# Fitting a minibinder to a phage connector protein

How can a small helical protein cover a surface that mixes oily and charged side chains? Nonpolar groups favor burial, whereas charges need water or a polar partner. This site on the phage gp6-like head-tail connector protein from Eubacteriales presents both kinds to a 90-residue minibinder.

Target sequence: MKISEINLDIAKEYLRQDDDSDDRIIQLMLDSAKSYVVNFTGTTMEQLDEQEDICLAVLLLLAEFYDNRTIAINDKLNLRFNEMLVSLLGRHSINLL

Starting binder: SLVDEVRDYFRPIGRIALRIARQPGGSPSAFIERAIREILEAAGRPPDDPRYRAQARQDQVYGLLFAITVLATGDLDRAARNTLRALQSQ

This is the structural model for those sequences.
Amino acid sequence: MKISEINLDIAKEYLRQDDDSDDRIIQLMLDSAKSYVVNFTGTTMEQLDEQEDICLAVLLLLAEFYDNRTIAINDKLNLRFNEMLVSLLGRHSINLL
Amino acid sequence: SLVDEVRDYFRPIGRIALRIARQPGGSPSAFIERAIREILEAAGRPPDDPRYRAQARQDQVYGLLFAITVLATGDLDRAARNTLRALQSQ
Repeated sequence: MKISEINLDIAKEYLRQDDDSDDRIIQLMLDSAKSYVVNFTGTTMEQLDEQEDICLAVLLLLAEFYDNRTIAINDKLNLRFNEMLVSLLGRHSINLL
Repeated sequence: SLVDEVRDYFRPIGRIALRIARQPGGSPSAFIERAIREILEAAGRPPDDPRYRAQARQDQVYGLLFAITVLATGDLDRAARNTLRALQSQ
């Protein structure tokens, strides 16, 4: 399955949504997830369509948006995230493993 | 450098997230919960530690995006720079 082929029906199946009460917001979040992946990777939709695992990334990002009712990954964690990242990087390698 | 540290941090996390995402069955929530657990365990933390749960959840998302960027471009440094840029953005 290609990232360009993910539609509302596939998105709803992945989210396990049976009715249409959230269709508008799910479609918005799906479009936002695709745009985010394209922008994050710095590639094109055509290049992304060559990779099956990118569909998984889009669907997982959609689930994150839907679960938090937001289209931005960083909005709720930006302050805490920056403090935590600086602490990890400033002490030693951020390689926690 | 920060780019090197981001690369070393997210490369193993991306491997965890991608492996779990490929597993058949389960809900998206179950996949996310398993990824959080494994990321915390890999960091030497209890798998249900609420103090690090939000960070591990976010790390799973960026780790997956990191891994996908490597797959699409073949460029670990680009994936690390893009991840760092995203982490620094508001």

All complexes here are modeled, and their binding outcomes are predictions rather than measurements. Each design edits the baseline, the best binder so far.

## S to Q at position 27, A to V at position 42

Q: What follows from enlarging a loop residue and a helix 2 residue?

A: The design is predicted to bind far more weakly. Binder S27 and A42 only graze target R16 and L96, respectively, and the variant has no reliable placement. Crowding is possible, but neither edit is tested alone.

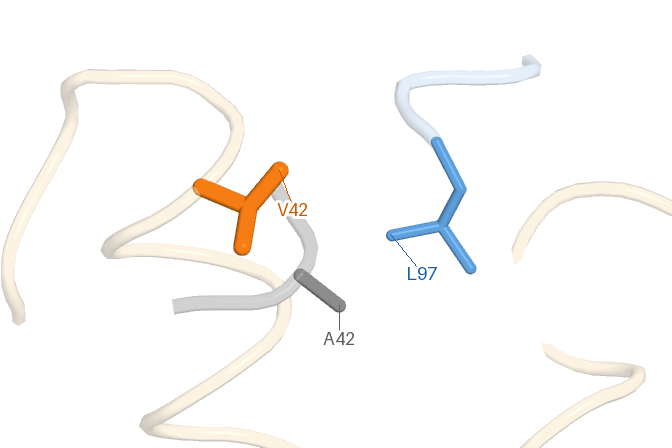
A to V at position 42, overlaid near target L97, with the old side chain gray, the new orange and the target blue. Only one of the repeated predictions is pictured each time, with dashes for its possible hydrogen bonds; a bond that most other predictions lack is treated as absent in the text.

## T to I at position 83

Q: Does a nonpolar side chain suit this spot on helix 4?

A: The edit is computed to be unfavorable. Binder T83 brushes target F40, and with isoleucine the docking becomes uncertain. So faint a contact explains little.

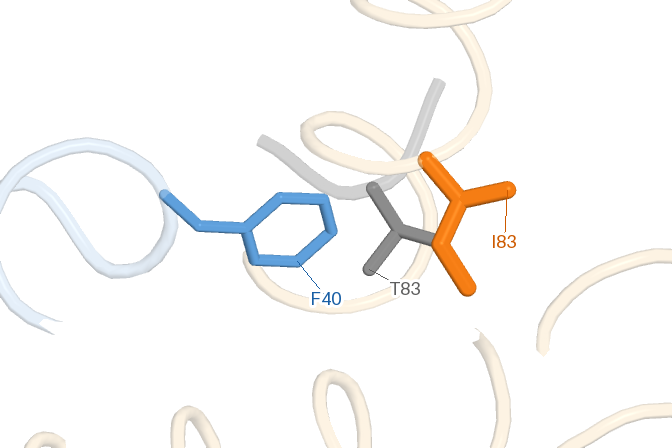
T to I at position 83, beside target F40.

## E to R at position 5, L to Q at position 65

Q: How does a charge reversal combine with a new amide?

A: The pair is predicted to diminish binding. Binder E5 rests against target L89, and binder L65 against target Y36 and F40. No dependable complex emerges, though glutamine plausibly suits those rings less than leucine does.

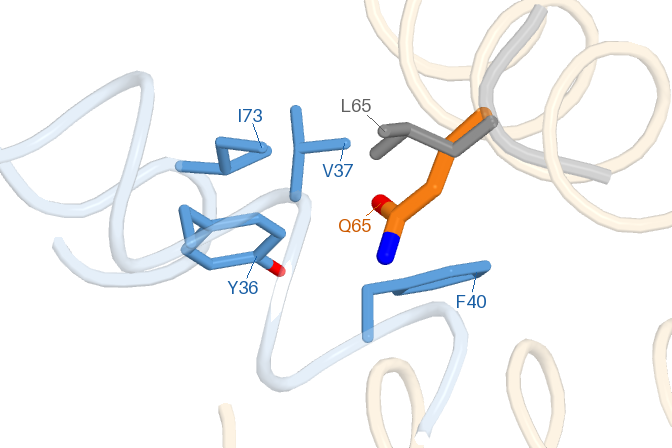
L to Q at position 65, overlaid near target Y36, V37 and F40.

## A to E at positions 21 and 42

Q: What happens when two alanines become acids?

A: Much weaker binding is predicted, with no settled arrangement. Binder A21 lies against target L56, while binder A42 skims target L96. Glutamate at 21 might bury a charge near target D53, although either edit could be responsible.

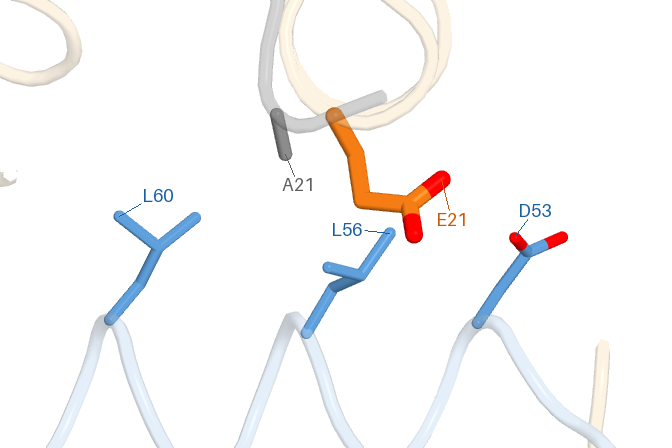
A to E at position 21, overlaid near target D53, L56 and L60.

## V to Y at position 6, A to Y at position 72

Q: What do two added aromatic rings do?

A: They are computed to be strongly unfavorable. Binder V6 has no lasting target contact, and binder A72 just reaches target T43 and L48. The variant cannot be placed reliably; the rings may crowd the interface or the binder's own fold.

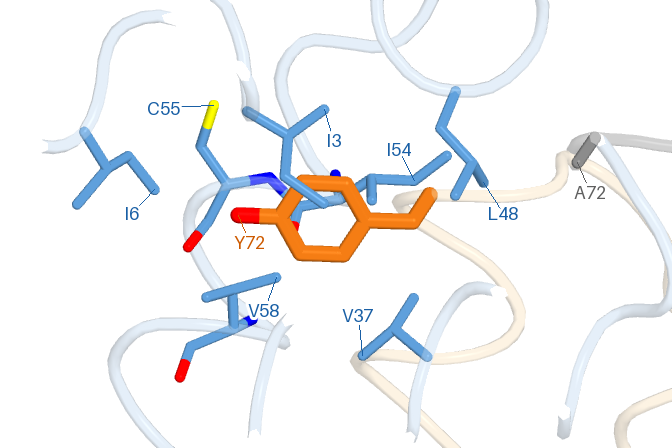
A to Y at position 72, overlaid near target V37, L48 and I54.

## R to H at position 57

Q: How does histidine compare with arginine on helix 3?

A: It is predicted to diminish binding sharply. Binder R57 forms salt bridges with target E64 and D67. Histidine is shorter and mostly neutral, so it probably cannot sustain them, though its placement is unresolved.

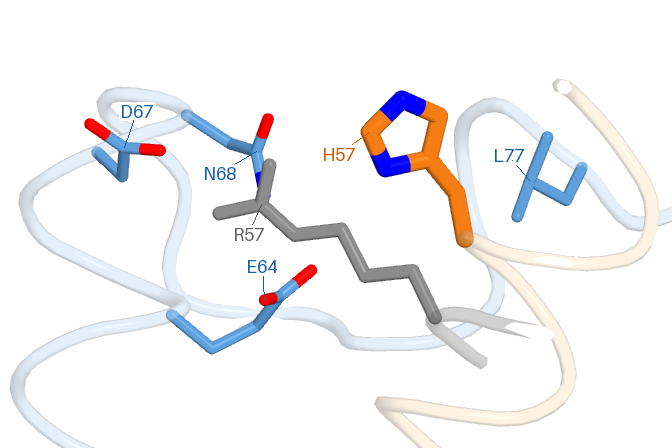
R to H at position 57, overlaid near target E64 and D67.

## I to R at position 68, L to S at position 71

Q: What if helix 3 becomes more polar?

A: This design is predicted to bind much more weakly. Binder I68 nestles against target I54 and A57, while binder L71 grazes target Q51 and D53. Burying arginine there is probably costly, but two edits and an uncertain complex leave the cause open.

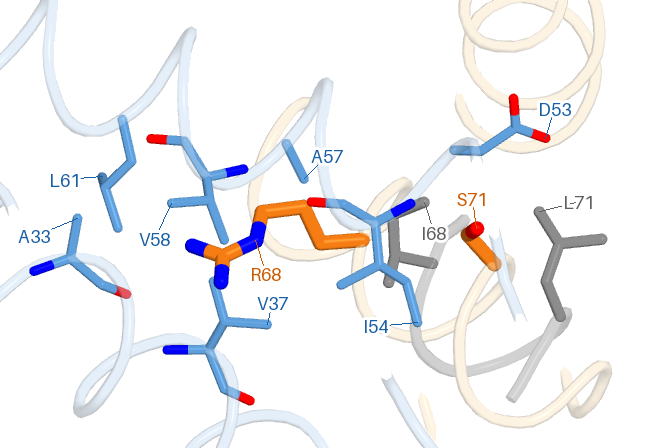
I to R at position 68 and L to S at position 71, overlaid near target D53, I54 and A57.

## L to F at position 18, T to D at position 83

Q: How do a ring on helix 1 and an acid on helix 4 fare?

A: Together they are predicted to boost binding, and both enter the baseline. Binder L18 lies against charged target D53, whereas F18 meets target I54 and A57, plausibly a better nonpolar match. Binder D83, like threonine, only brushes target F40.

The binder also shifts, bringing its R22, S27 and I32 against target L56, R16 and E64, respectively. Neither edit can take sole credit.

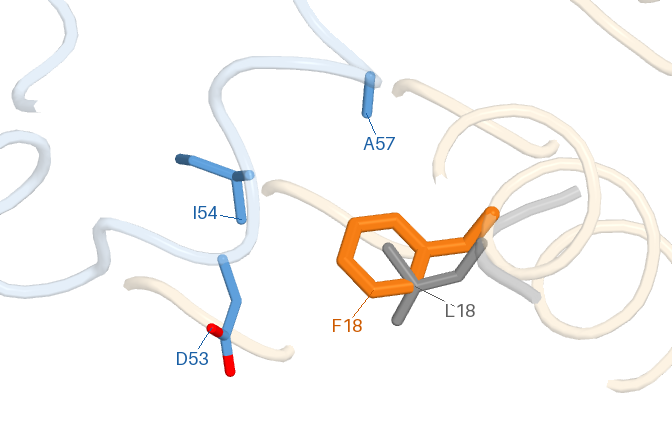
L to F at position 18, beside target D53, I54 and A57.

## L to F at position 64

Q: What does the same leucine replacement do on helix 3?

A: Here it is computed to be highly unfavorable. Binder L64 already fits against target L60 and L61, and the variant finds no convincing fit. A rigid ring may overfill this space.

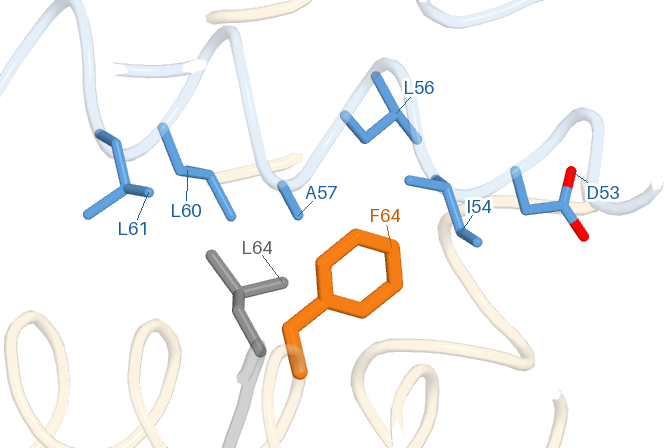
L to F at position 64, near target A57, L60 and L61.

## Y to N at position 62

Q: What comes of trading a ring for a small amide?

A: Binding is predicted to weaken greatly. Binder Y62 leans on target F40 and L77. Asparagine probably cannot cover the same surface, although the resulting geometry is uncertain.

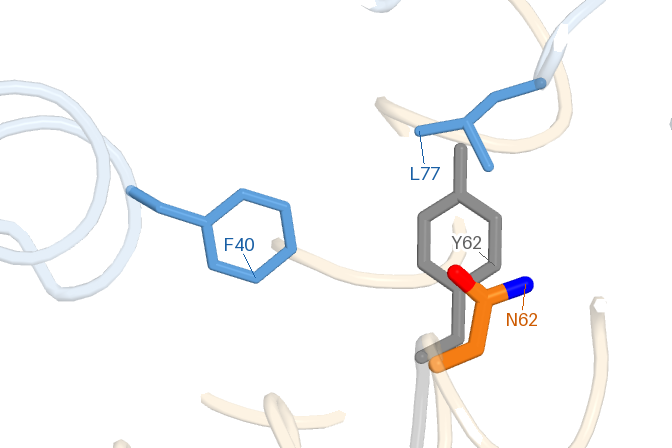
Y to N at position 62, overlaid near target F40 and L77.

## F to L at position 18, Y to N at position 62

Q: How does that asparagine fare with leucine restored at 18?

A: The design is predicted to bind more weakly than the baseline, though the loss is smaller than with asparagine alone. Binder N62 lacks tyrosine's contacts with target F40 and L77, and binder L18 leaves target I54 and A57 for D53.

Binder R22 trades target L56 for a salt bridge with D53, and binder A21 and L71 gain packing while S27 and I32 lose some. This rearrangement may cushion the loss of the tyrosine.

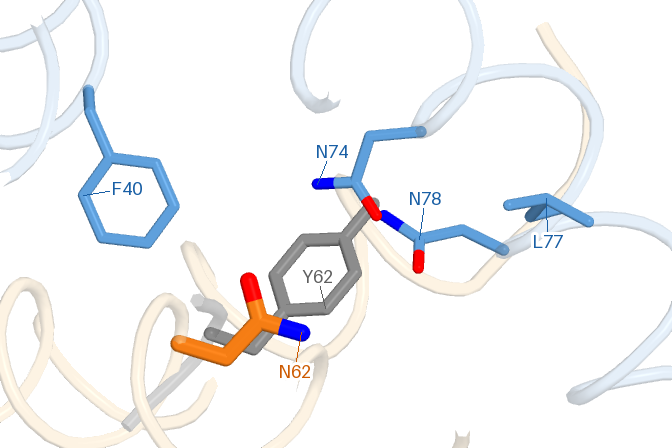
Y to N at position 62, near target F40, N74, L77 and N78.

## Y to N at position 62, D to T at position 83

Q: And with threonine restored at 83 instead?

A: This pairing is predicted to diminish binding severely, leaving no trustworthy complex. Binder D83 hardly meets target F40, so reverting it presumably does little to replace binder Y62 against target F40 and L77.

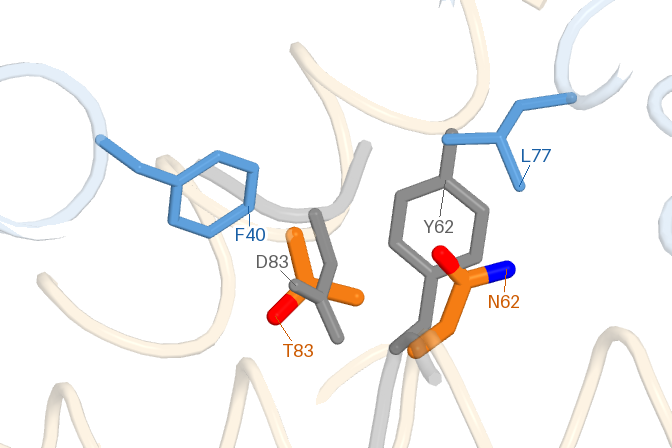
Y to N at position 62 and D to T at position 83, overlaid near target F40 and L77.

## A to E at position 86, Q to R at position 88

Q: What is the effect of two new charges on helix 4?

A: The computed effect is very unfavorable. Binder A86 and Q88 sit against target F40 and F81, respectively. The new arrangement is unclear, but stripping water from a charge beside these rings could be costly.

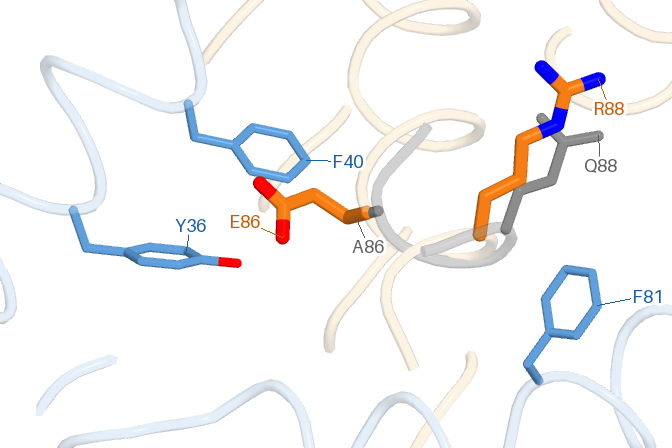
A to E at position 86 and Q to R at position 88, overlaid near target Y36, F40 and F81.

## Q to L at position 60

Q: What if leucine replaces this helix 3 amide?

A: The design is predicted to bind far more weakly. Binder Q60 lightly touches target L60 and E64, while leucine keeps no steady contact. The binder shifts, and its R22, P28 and I32 lose target L56, A63 and E64, respectively, suggesting an indirect cost.

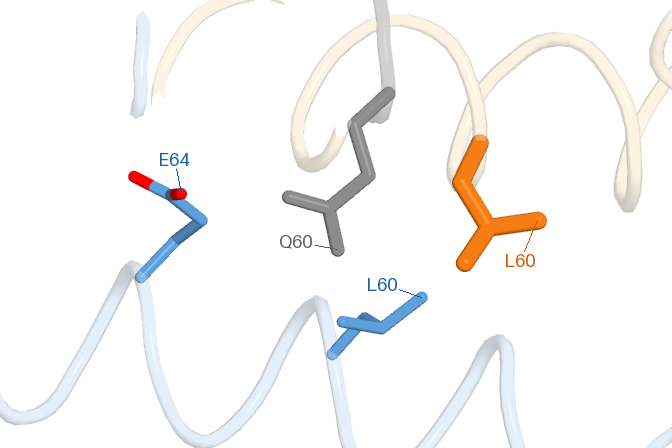
Q to L at binder position 60, near target L60 and E64.

## F to L at position 31

Q: How does a smaller nonpolar residue fare on helix 2?

A: It is predicted to boost binding greatly and joins the baseline. Binder F31 presses on target L60, whereas L31 only skims target Y14 and L60. As the binder shifts, its Q58 gains target M84 and its Y62 loses target F40. Less bulk may let the helices settle better, but these contacts hardly explain so large a gain.

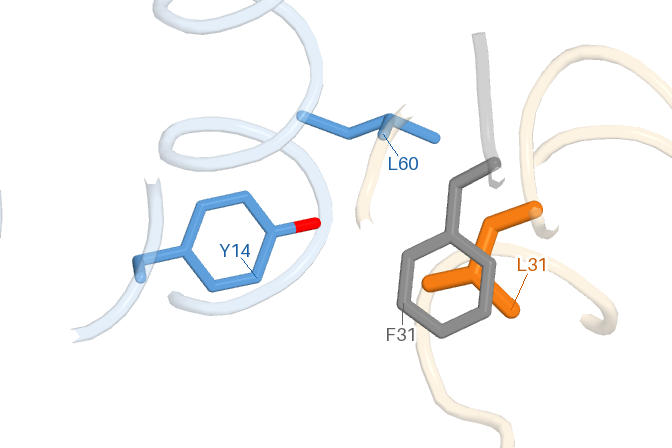
F to L at position 31, near target Y14 and L60.

## Y to R at position 9, Q to L at position 60

Q: What does leucine at 60 do on this baseline, alongside a new arginine?

A: The design is predicted to bind more tightly, and both edits are kept. Binder Y9's packing against target L88 disappears, as does binder Q60's light touch on target L60 and E64. Neither new residue holds a steady target contact, but a shift brings binder V61 against target L61 and binder I68 against target V58.

That packing may explain the gain. Leucine's changed fortunes could reflect binder R9, L31 or both.

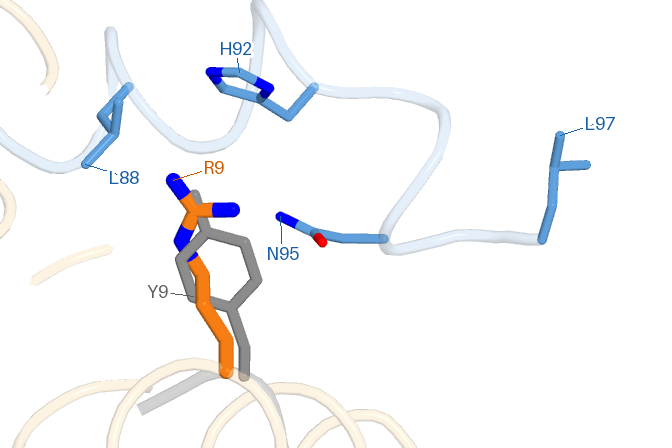
Y to R at position 9, near target L88, H92, N95 and L97.

## What this target wants

The best design overall carries R9, F18, L31, L60 and D83, and is predicted to bind far more tightly than the start.

Final binder: SLVDEVRDRFRPIGRIAFRIARQPGGSPSALIERAIREILEAAGRPPDDPRYRAQARQDLVYGLLFAITVLATGDLDRAARNDLRALQSQ

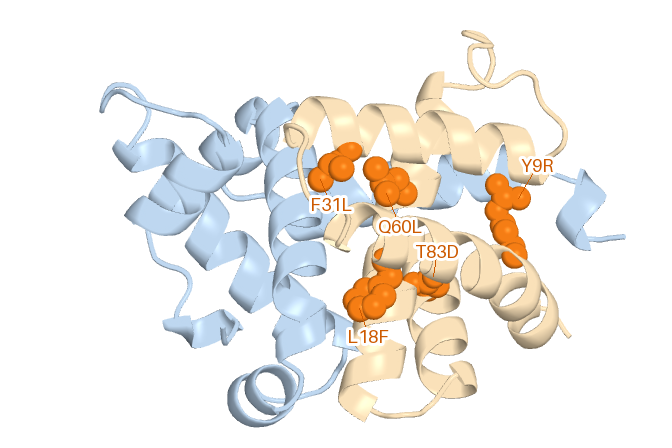
The final complex, with the target pale blue, the binder pale orange and side chains that differ from the start as orange spheres.

The predictions favor a nonpolar center. Binder F18, A21, V61, L64 and I68 cover the target helix bearing I54, A57, L60 and L61, while binder L65 meets target Y36 and F40. Size matters: the favored design has a ring at 18, a small residue at 21, and leucine rather than phenylalanine at 31 and 64.

Around this center, the predictions favor a long, positive side chain at binder position 57 for target E64 and D67, and tyrosine over asparagine at binder position 62. Modeled hydrogen bonds, untested by any edit, join binder R78 and N82 to the target backbone from F40 to G42, and the backbone of binder G26 to target R16.

The predictions argue against new charges or polar groups at binder positions 21, 65, 68 and 86, and against bulk at 72, although that evidence comes from paired edits. Even residues with little target contact may reposition the binder, so each edit needs judging on the baseline that will carry it.